A binder gains by burying nonpolar surface, but it pays for every charged or polar group that it takes out of water and leaves without a partner. This site on the HTH gntR-type domain of the fatty acid metabolism regulator protein from Vibrio cholerae serotype O1 poses both problems at once, because its helices and loops set charged side chains beside aromatic and aliphatic ones.

Target: KSPAGFAEKYIIESIWNGRFPPGSILPAERELSELIGVTRTTLREVLQRLARDGWLTIQHGKPTKVNQF

Starting antibody Fv: VH: EVQLVESGGGLVQPGGSLRLSCAASGFTFKKFWMNWVRQAPGKGLEWVGEIGPNFFGYTTHYAESVKGRFTISRDDSKNSLYLQMNSLKTEDTAVYYCARQEAIGKYPDPEEDRDMPWGQGTTVTVSS VL: DIVMTQTPLSLSVTPGQPASISCKSSQSLKSLIAADKRNWVLQKPGQSPQRLIYEVSNRASGVPDRFSGSGSGTDFTLKISRVEAEDVGVYYCMQDNSGWTFGQGTKLEIK

The predicted pose of the binder on its target:
């Protein structure tokens, strides 16, 4: 399993199971990359994809939010 | 080798209290979600609750049957998980197991972190 | 709330014959990710539970290849291709996506 695939699955599962609840602030990129064990570049790529797919809201200079569903 | 060892079970009267412990070894306890599961005599397995690691603020979740009476806690410095049981009822009579949840959150994902080890259980009897 | 319903609740098998246990969840898990959080657990007599199958079809470490899991929709199945004496015990299906929920258990015996 690729690092990006692993990180993507982990974040989606954590949203579904309420560990990163809808409407909450996602942990900062540095802490999240350390938790998951992937590079910050890999994590950034994953987060952009998840935002594009409607899971997250990313705004420059602001914490990333988990969308409401 | 991964081990989980429960202790603190015993005989207690209805309305009483009891505190169970689970000693962990052989893995990085602090990175895992931990669970309590019980089994009444002759019955199936019933989830009691879970507690998250420090990263998630040690958040807890409980089965409806125990909410307000049971409290799960942990001490990462002692590699220990606890279950405080108050206002005990006869239907709380069971063998209590602690169990490690699969750690999905660290790449590469080592195979030993995918295991779901269980302890051997400690018996709680609530009887007058 | 998710309810897991197993059938059968009891199974008596001649050694060498196959066995099959079914589990149905009360909620349809349409997400590819959430549907993966289904497991089979075995409790042998006098022992604590041990996981056999995780993520529907993956065998846990040390589990013989005569055990297999499959599933679609709300249904998933554990199959034992050739039952052996050491397979006796109670088999539970469970989900571990949001809290844990167990089925009622299926007692497997040798006749």
């Amino acid at each position: 399993k690729s690092p990006a695939g692993f990180a993507e699955k982990y974040i989606i599962e954590s949203i579904w199971n309420g560990r990163f609840p809808p409407g909450s602030i996602l942990p900062a990129e540095r802490e999240l990359s350390e938790l998951i064990g992937v590079t910050r570049t890999t994590l950034r790529e994953v987060l952009q994809r998840l935002a594009r797919d409607g899971w997250l809201t990313i705004q420059h200079g602001k914490p990333t939010k988990v969308n409401q569903f | 080798e991964v081990q989980l060892v429960e202790s603190g079970g015993g005989l207690v009267q209805p309305g009483g209290s009891l505190r169970l412990s689970c000693a962990a070894s052989g893995f990085t306890f602090k990175k895992f979600w931990m669970n309590w599961v019980r089994q009444a005599p002759g019955k199936g397995l019933e989830w009691v609750g879970e507690i998250g690691p420090n990263f998630f603020g040690y958040t807890t979740h409980y089965a409806e049957s125990v909410k307000g009476r049971f409290t799960i806690s942990r001490d990462d410095s002692k590699n220990s998980l606890y279950l405080q049981m108050n206002s005990l009822k006869t239907e709380d009579t069971a063998v209590y197991y602690c169990a490690r949840q699969e750690a999905i959150g660290k790449y590469p994902d080592p195979e030993e972190d995918r295991d779901m080890p269980w302890g051997q259980g400690t018996t709680v009897t609530v009887s007058s | 709330d998710i309810v897991m319903t197993q059938t059968p609740l009891s199974l008596s098998v001649t050694p060498g014959q196959p066995a099959s246990i079914s589990c149905k969840s009360s909620q349809s898990l349409k997400s590819l990710i959430a549907a993966d959080k289904r497991n089979w657990v075995l409790q042998k007599p006098g022992q604590s539970p041990q996981r056999l199958i995780y993520e529907v079809s993956n065998r846990a470490s040390g589990v013989p290849d005569r055990f297999s899991g499959s599933g679609s929709g709300t249904d998933f199945t554990l199959k034992i291709s050739r039952v052996e004496a050491e397979d006796v015990g109670v088999y539970y299906c469970m989900q571990d996506n949001s809290g844990w929920t167990f089925g009622q258990g299926t007692k497997l015996e040798i006749k």

Nothing here has been assayed, and all structures and effects on binding are a model's predictions. Each variant is compared with the template, the best design up to that point. Numbering is sequential along each chain. Binder residues carry VH or VL, and residues without a chain label belong to the target.

## Variant 1: VH F55K

With VH F55K, the binder likely ranks far below the template. In CDR-H2, VH Phe55 lies against the target's Phe20, Pro27, Glu31 and Leu35, whereas the lysine variant cannot be placed reliably. This largely nonpolar patch probably accommodates a charge poorly, even with a glutamate nearby. The change is dropped.

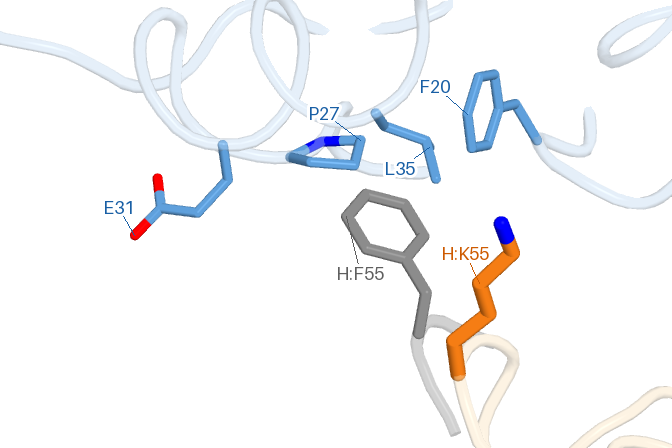
VH F55K, with the old side chain in gray, the new one in orange, and target Phe20, Pro27, Glu31 and Leu35 in blue. Dashes in these pictures mark polar contacts in a single prediction; only those that persist from model to model count as bonds in the text.

## Variant 2: VH W33F, VL N97L

When VH W33F and VL N97L are applied, binding should strengthen. Either ring at VH 33 rests on Arg19. VL Asn97 only grazes Asn17, but the leucine reaches Glu13 and Trp16 and makes a backbone hydrogen bond to Asn17. The added burial may help, though the two changes are not tested separately. Both enter the template.

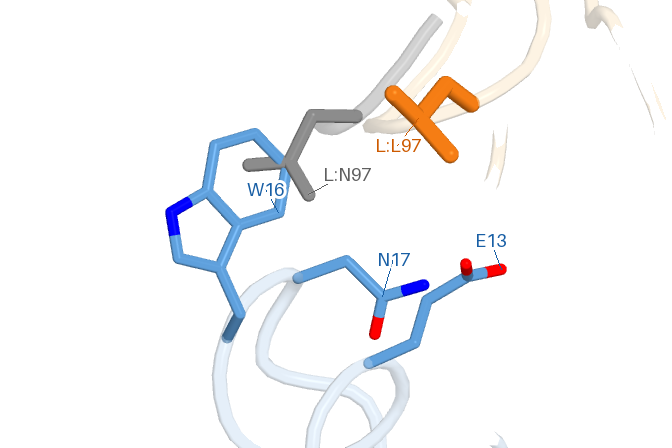
VL N97L beside target Glu13, Trp16 and Asn17.

## Variant 3: VH F55I, VH P108N, VL I33V

For VH F55I, VH P108N and VL I33V together, predicted binding improves greatly. VH Ile55 keeps the phenylalanine's contacts with Pro27, Glu31 and Leu35 but loses Leu32. VL Val33 covers Phe6, Lys9 and Tyr10 as the isoleucine does, and VH 108 has no lasting contact in either form. Smaller nonpolar side chains may fit more easily, but the contacts do not explain so large a gain. All three changes are kept.

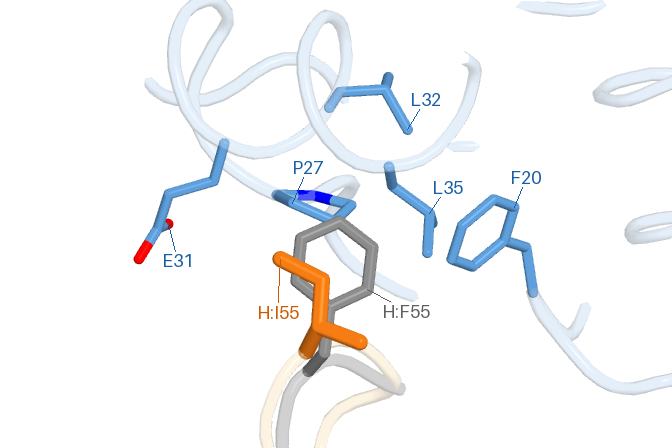
VH F55I among target Phe20, Pro27, Glu31, Leu32 and Leu35.

## Variant 4: VH F33Y, VH F56D

The variant with VH F33Y and VH F56D is predicted to be a far weaker binder than the template. Both original rings touch Arg19, and VH Phe56 also meets Phe20 and Leu35. The new complex has no dependable geometry. A carboxylate facing nonpolar residues is a plausible cause, although the added tyrosine hydroxyl may contribute. Neither change is kept.

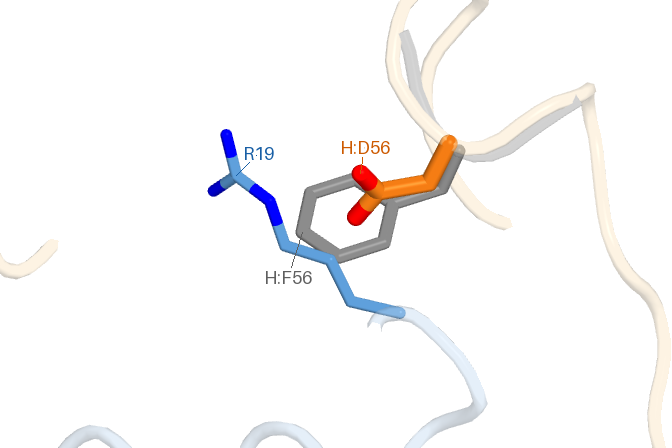
VH F56D near target Arg19, with the old binder superimposed on the new pose.

## Variant 5: VH Q101E, VH G105P

Swapped into the template, VH Q101E and VH G105P slightly boost predicted binding. At VH 101, a marginal contact with Arg19 becomes a salt bridge. VH Pro105, like the glycine, only skims the target, but it may stiffen CDR-H3. The small gain cannot be assigned to either, and both are carried forward.

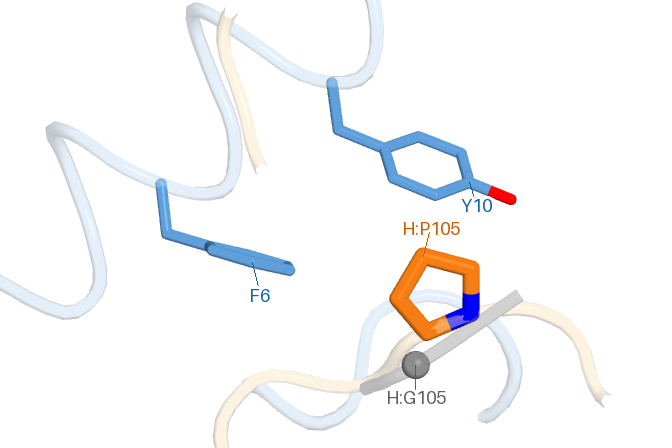
VH G105P near target Phe6 and Tyr10.

## Variant 6: VH N54R, VH E112P, VL S98K

With VH N54R, VH E112P and VL S98K, the binder likely ranks slightly above the template. None of the old residues engages the target consistently. Now VH Arg54 pairs with Glu31 and VL Lys98 lies along Trp16 and Asn17, while VH Pro112 remains unengaged. Lysine's methylene groups can cover an aromatic ring, one possible source of the gain. The template takes all three.

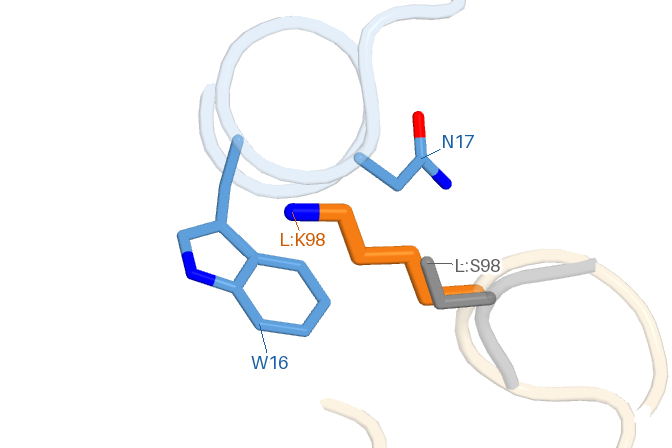
VL S98K beside target Trp16 and Asn17.

## Variant 7: VH K30S, VH E101A, VH E102Q

When VH K30S, VH E101A and VH E102Q are applied, binding should stay about the same. VH 30 and VH 102 make no stable contact before or after, and VH Ala101 gives up the salt bridge to Arg19. That bridge may be worth little, or a new backbone hydrogen bond between VH Asn108 and Gly37 may help offset it. The template stands.

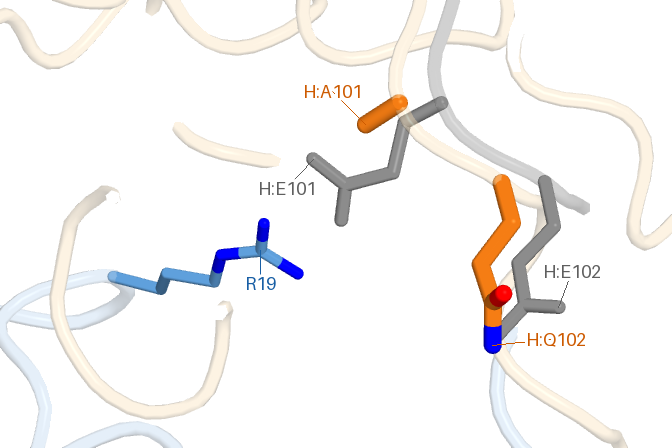
VH E101A and VH E102Q with target Arg19.

## Variant 8: VL A35G

For VL A35G, computed binding improves slightly. Neither residue holds a contact with the target, and elsewhere VH Lys106 leaves Ile36, so the contacts offer no explanation. Glycine may let CDR-L1 adopt a less strained backbone. The change is kept.

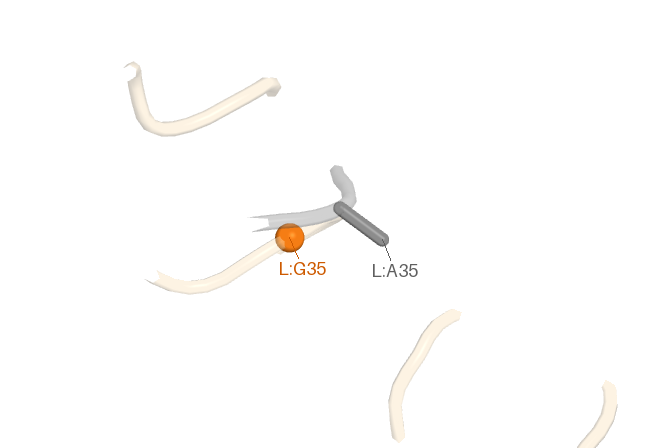
VL A35G, with no target residue near enough to be drawn.

## Variant 9: VL L32H, VL K98L

The variant with VL L32H and VL K98L is expected to bind much like the template. VL His32 preserves the leucine's packing against Lys9 and Glu13 and its backbone hydrogen bond to Glu13, which suggests some freedom of side chain here. VL Leu98 retains Asn17, but both it and VL Leu97 lose Trp16. Neither change is adopted.

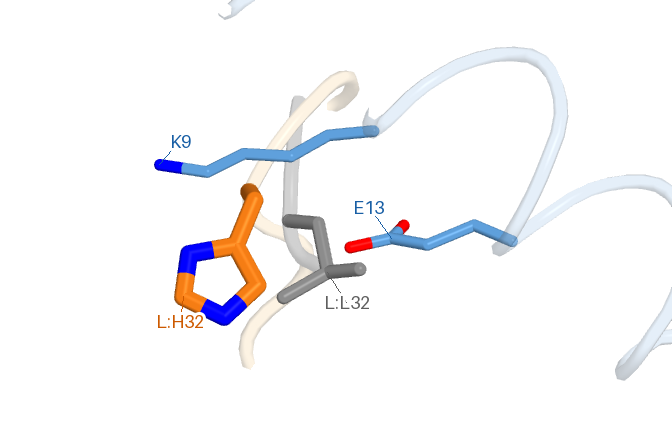
VL L32H beside target Lys9 and Glu13.

## Variant 10: VH F56I

Swapped into the template, VH F56I severely impairs predicted binding. Isoleucine still reaches Phe20 and Leu35 but loses the ring's contact with Arg19. Framework VH His61 also loses Arg19, along with its hydrogen bond to the Gly18 backbone. Hydrophobicity alone therefore seems insufficient: a flat ring can lie against arginine in a way that a branched chain cannot. The template keeps phenylalanine.

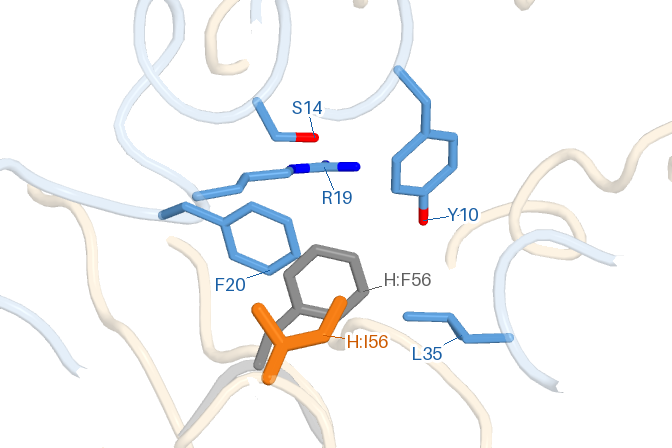
VH F56I among target Tyr10, Ser14, Arg19, Phe20 and Leu35.

## Variant 11: VH E101S, VH I104P, VL K98R

With VH E101S, VH I104P and VL K98R, the binder likely ranks alongside the template. VH Ser101 loses the Arg19 salt bridge, again with no net cost, while VH Pro105 gains contact with Tyr10. VH Pro104 brushes Tyr10 and Leu35 as lightly as isoleucine does, and VL Arg98 takes over the lysine's place on Trp16 and Asn17. The template is unchanged.

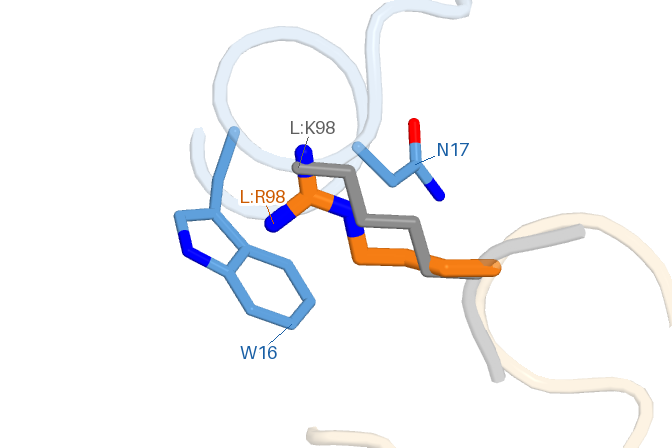
VL K98R beside target Trp16 and Asn17.

## Variant 12: VH E101A, VH P110D

When VH E101A and VH P110D are applied, binding should persist essentially unchanged. Alanine removes the bridge to Arg19, and neither residue at VH 110 settles on the target. The repeated result suggests that this charge pair barely repays the cost of shedding its water. Both changes are set aside.

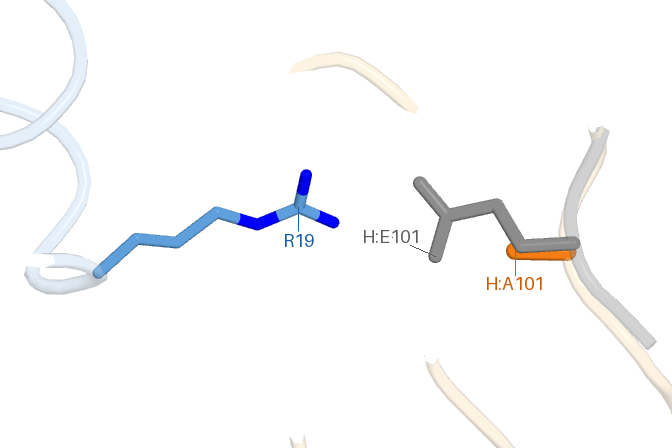
VH E101A near target Arg19.

## Variant 13: VH F33A, VH I104F, VL A60D

For VH F33A, VH I104F and VL A60D, modelled binding deteriorates. VH Ala33 no longer reaches Arg19, and the salt bridges from VH Glu50 to Arg19 and VH Arg54 to Glu31 disappear. VH 104 trades faint contacts with Tyr10 and Leu35 for packing against Arg19, while VL 60 stays unengaged. The new ring may be a poor substitute for the lost one, though no single change is isolated. The variant is discarded.

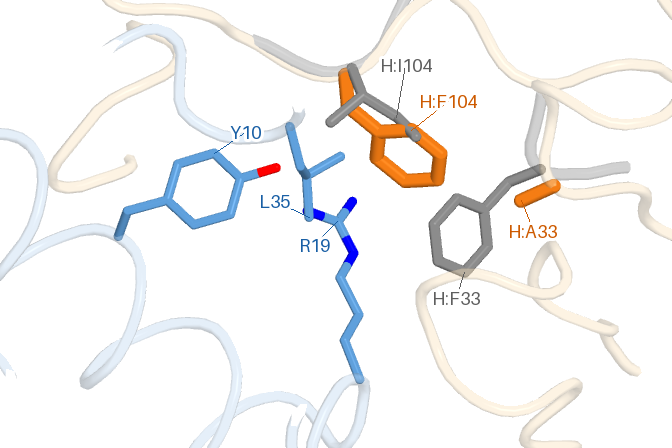
VH I104F and VH F33A with target Tyr10, Arg19 and Leu35.

## Variant 14: VH R54Y, VH T59D, VH K106E

The variant with VH R54Y, VH T59D and VH K106E is predicted to be a far weaker binder. VH Tyr54 loses the Glu31 salt bridge, and VH Asp59 only grazes Arg19, where threonine packs. VH Lys106 hydrogen-bonds to the backbone of Glu34 and Leu35, and glutamate loses both bonds. Carbonyls at the end of a helix generally favor a positive partner, so this charge reversal is a reasonable suspect among the three. None is kept.

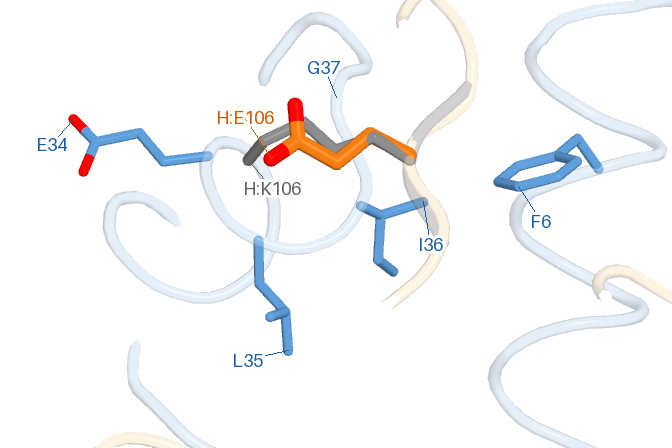
VH K106E near target Phe6, Glu34, Leu35, Ile36 and Gly37.

## Variant 15: VH R54Y, VH Y107W

Swapped into the template, VH R54Y and VH Y107W hardly alter predicted binding. VH Trp107 loses the tyrosine's hydrogen bond to Lys1 and its contact with Gly37, but still covers Ser2, Pro3, Phe6 and Val38 and keeps the backbone hydrogen bond with Ile36. VH Tyr54 again gives up the Glu31 bridge, which points to VH T59D, VH K106E or both as the trouble in variant 14. The template stands.

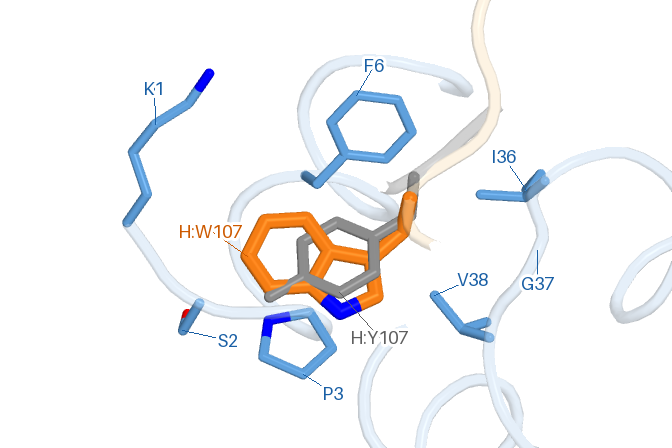
VH Y107W among target Lys1, Ser2, Pro3, Phe6, Ile36, Gly37 and Val38.

## Variant 16: VH R54K, VH F56Y, VL S31H

With VH R54K, VH F56Y and VL S31H, the binder likely ranks level with the template. VH Tyr56 keeps Arg19, Phe20 and Leu35 and adds a hydrogen bond to Tyr10, consistent with a preference for an aromatic ring. VH Lys54 does not maintain the Glu31 bridge, and VL His31 leans on Glu13 where serine forms a hydrogen bond. These changes are not carried forward.

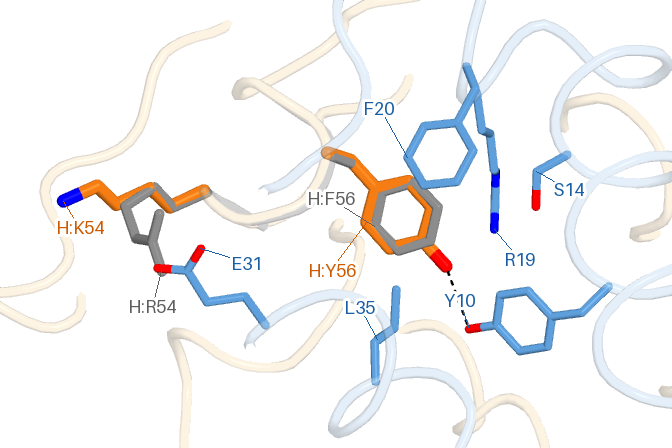
VH F56Y and VH R54K with target Tyr10, Ser14, Arg19, Phe20, Glu31 and Leu35.

## Variant 17: VH E102Q, VL R38L

When VH E102Q and VL R38L are applied, binding should remain much as it is. Neither position has a stable target contact before or after, which probably explains why removing these charges matters little. The template is retained.

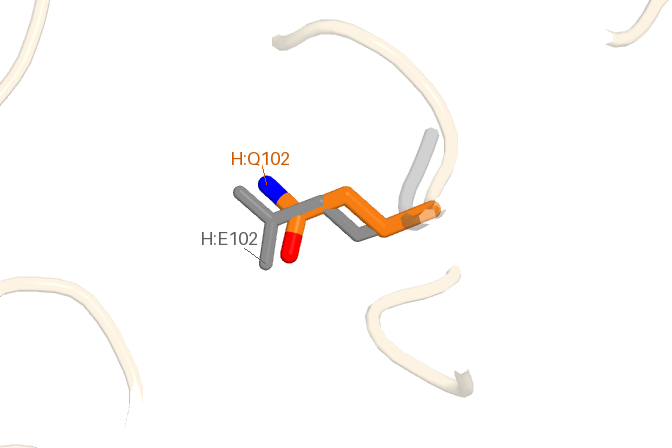
VH E102Q, with no target residue near enough to be drawn.

## What the target asks of a binder

The best design overall is variant 8, which has a confidently modelled interface and is predicted to bind far better than the start. It carries W33F, N54R, F55I, Q101E, G105P, P108N and E112P in VH, and I33V, A35G, N97L and S98K in VL.

Final design: VH: EVQLVESGGGLVQPGGSLRLSCAASGFTFKKFFMNWVRQAPGKGLEWVGEIGPRIFGYTTHYAESVKGRFTISRDDSKNSLYLQMNSLKTEDTAVYYCAREEAIPKYNDPEPDRDMPWGQGTTVTVSS VL: DIVMTQTPLSLSVTPGQPASISCKSSQSLKSLVAGDKRNWVLQKPGQSPQRLIYEVSNRASGVPDRFSGSGSGTDFTLKISRVEAEDVGVYYCMQDLKGWTFGQGTKLEIK

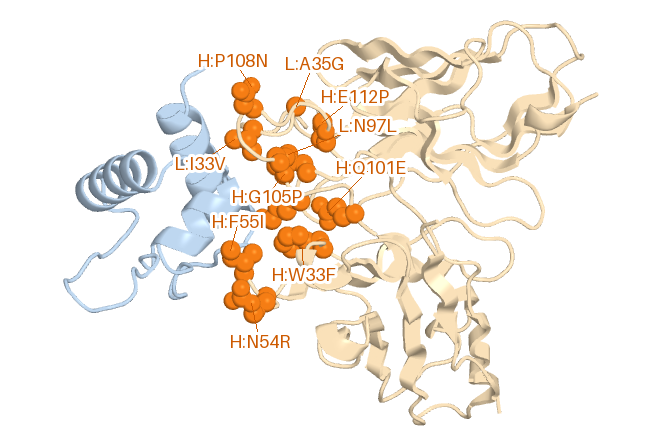
The final complex, with the target in pale blue, the binder in pale orange, and side chains that differ from the start as orange spheres.

The predictions favor surrounding the target's Arg19 with phenylalanine or tyrosine at VH 56 and probably phenylalanine at VH 33, supported by VH Glu50, VH Thr59 and VH His61. They favor a nonpolar residue such as isoleucine at VH 55 against Pro27 and Leu35, a hydrogen-bond donor such as VH Lys106 for the backbone of Glu34 and Leu35, and a large aromatic at VH 107 over Pro3 and Phe6. The preferred light chain puts VL Val33 on Phe6 and Tyr10 and VL Leu97 on Trp16, although neither is tested alone.

The salt bridges from VH 54 and VH 101 appear dispensable, and VL 31, VL 32 and VL 98 tolerate the alternatives tried. The predictions argue against lysine at VH 55 and loss of the ring at VH 56. Less certainly, because these changes come in groups, they also argue against alanine at VH 33 and acidic residues at VH 59 and VH 106.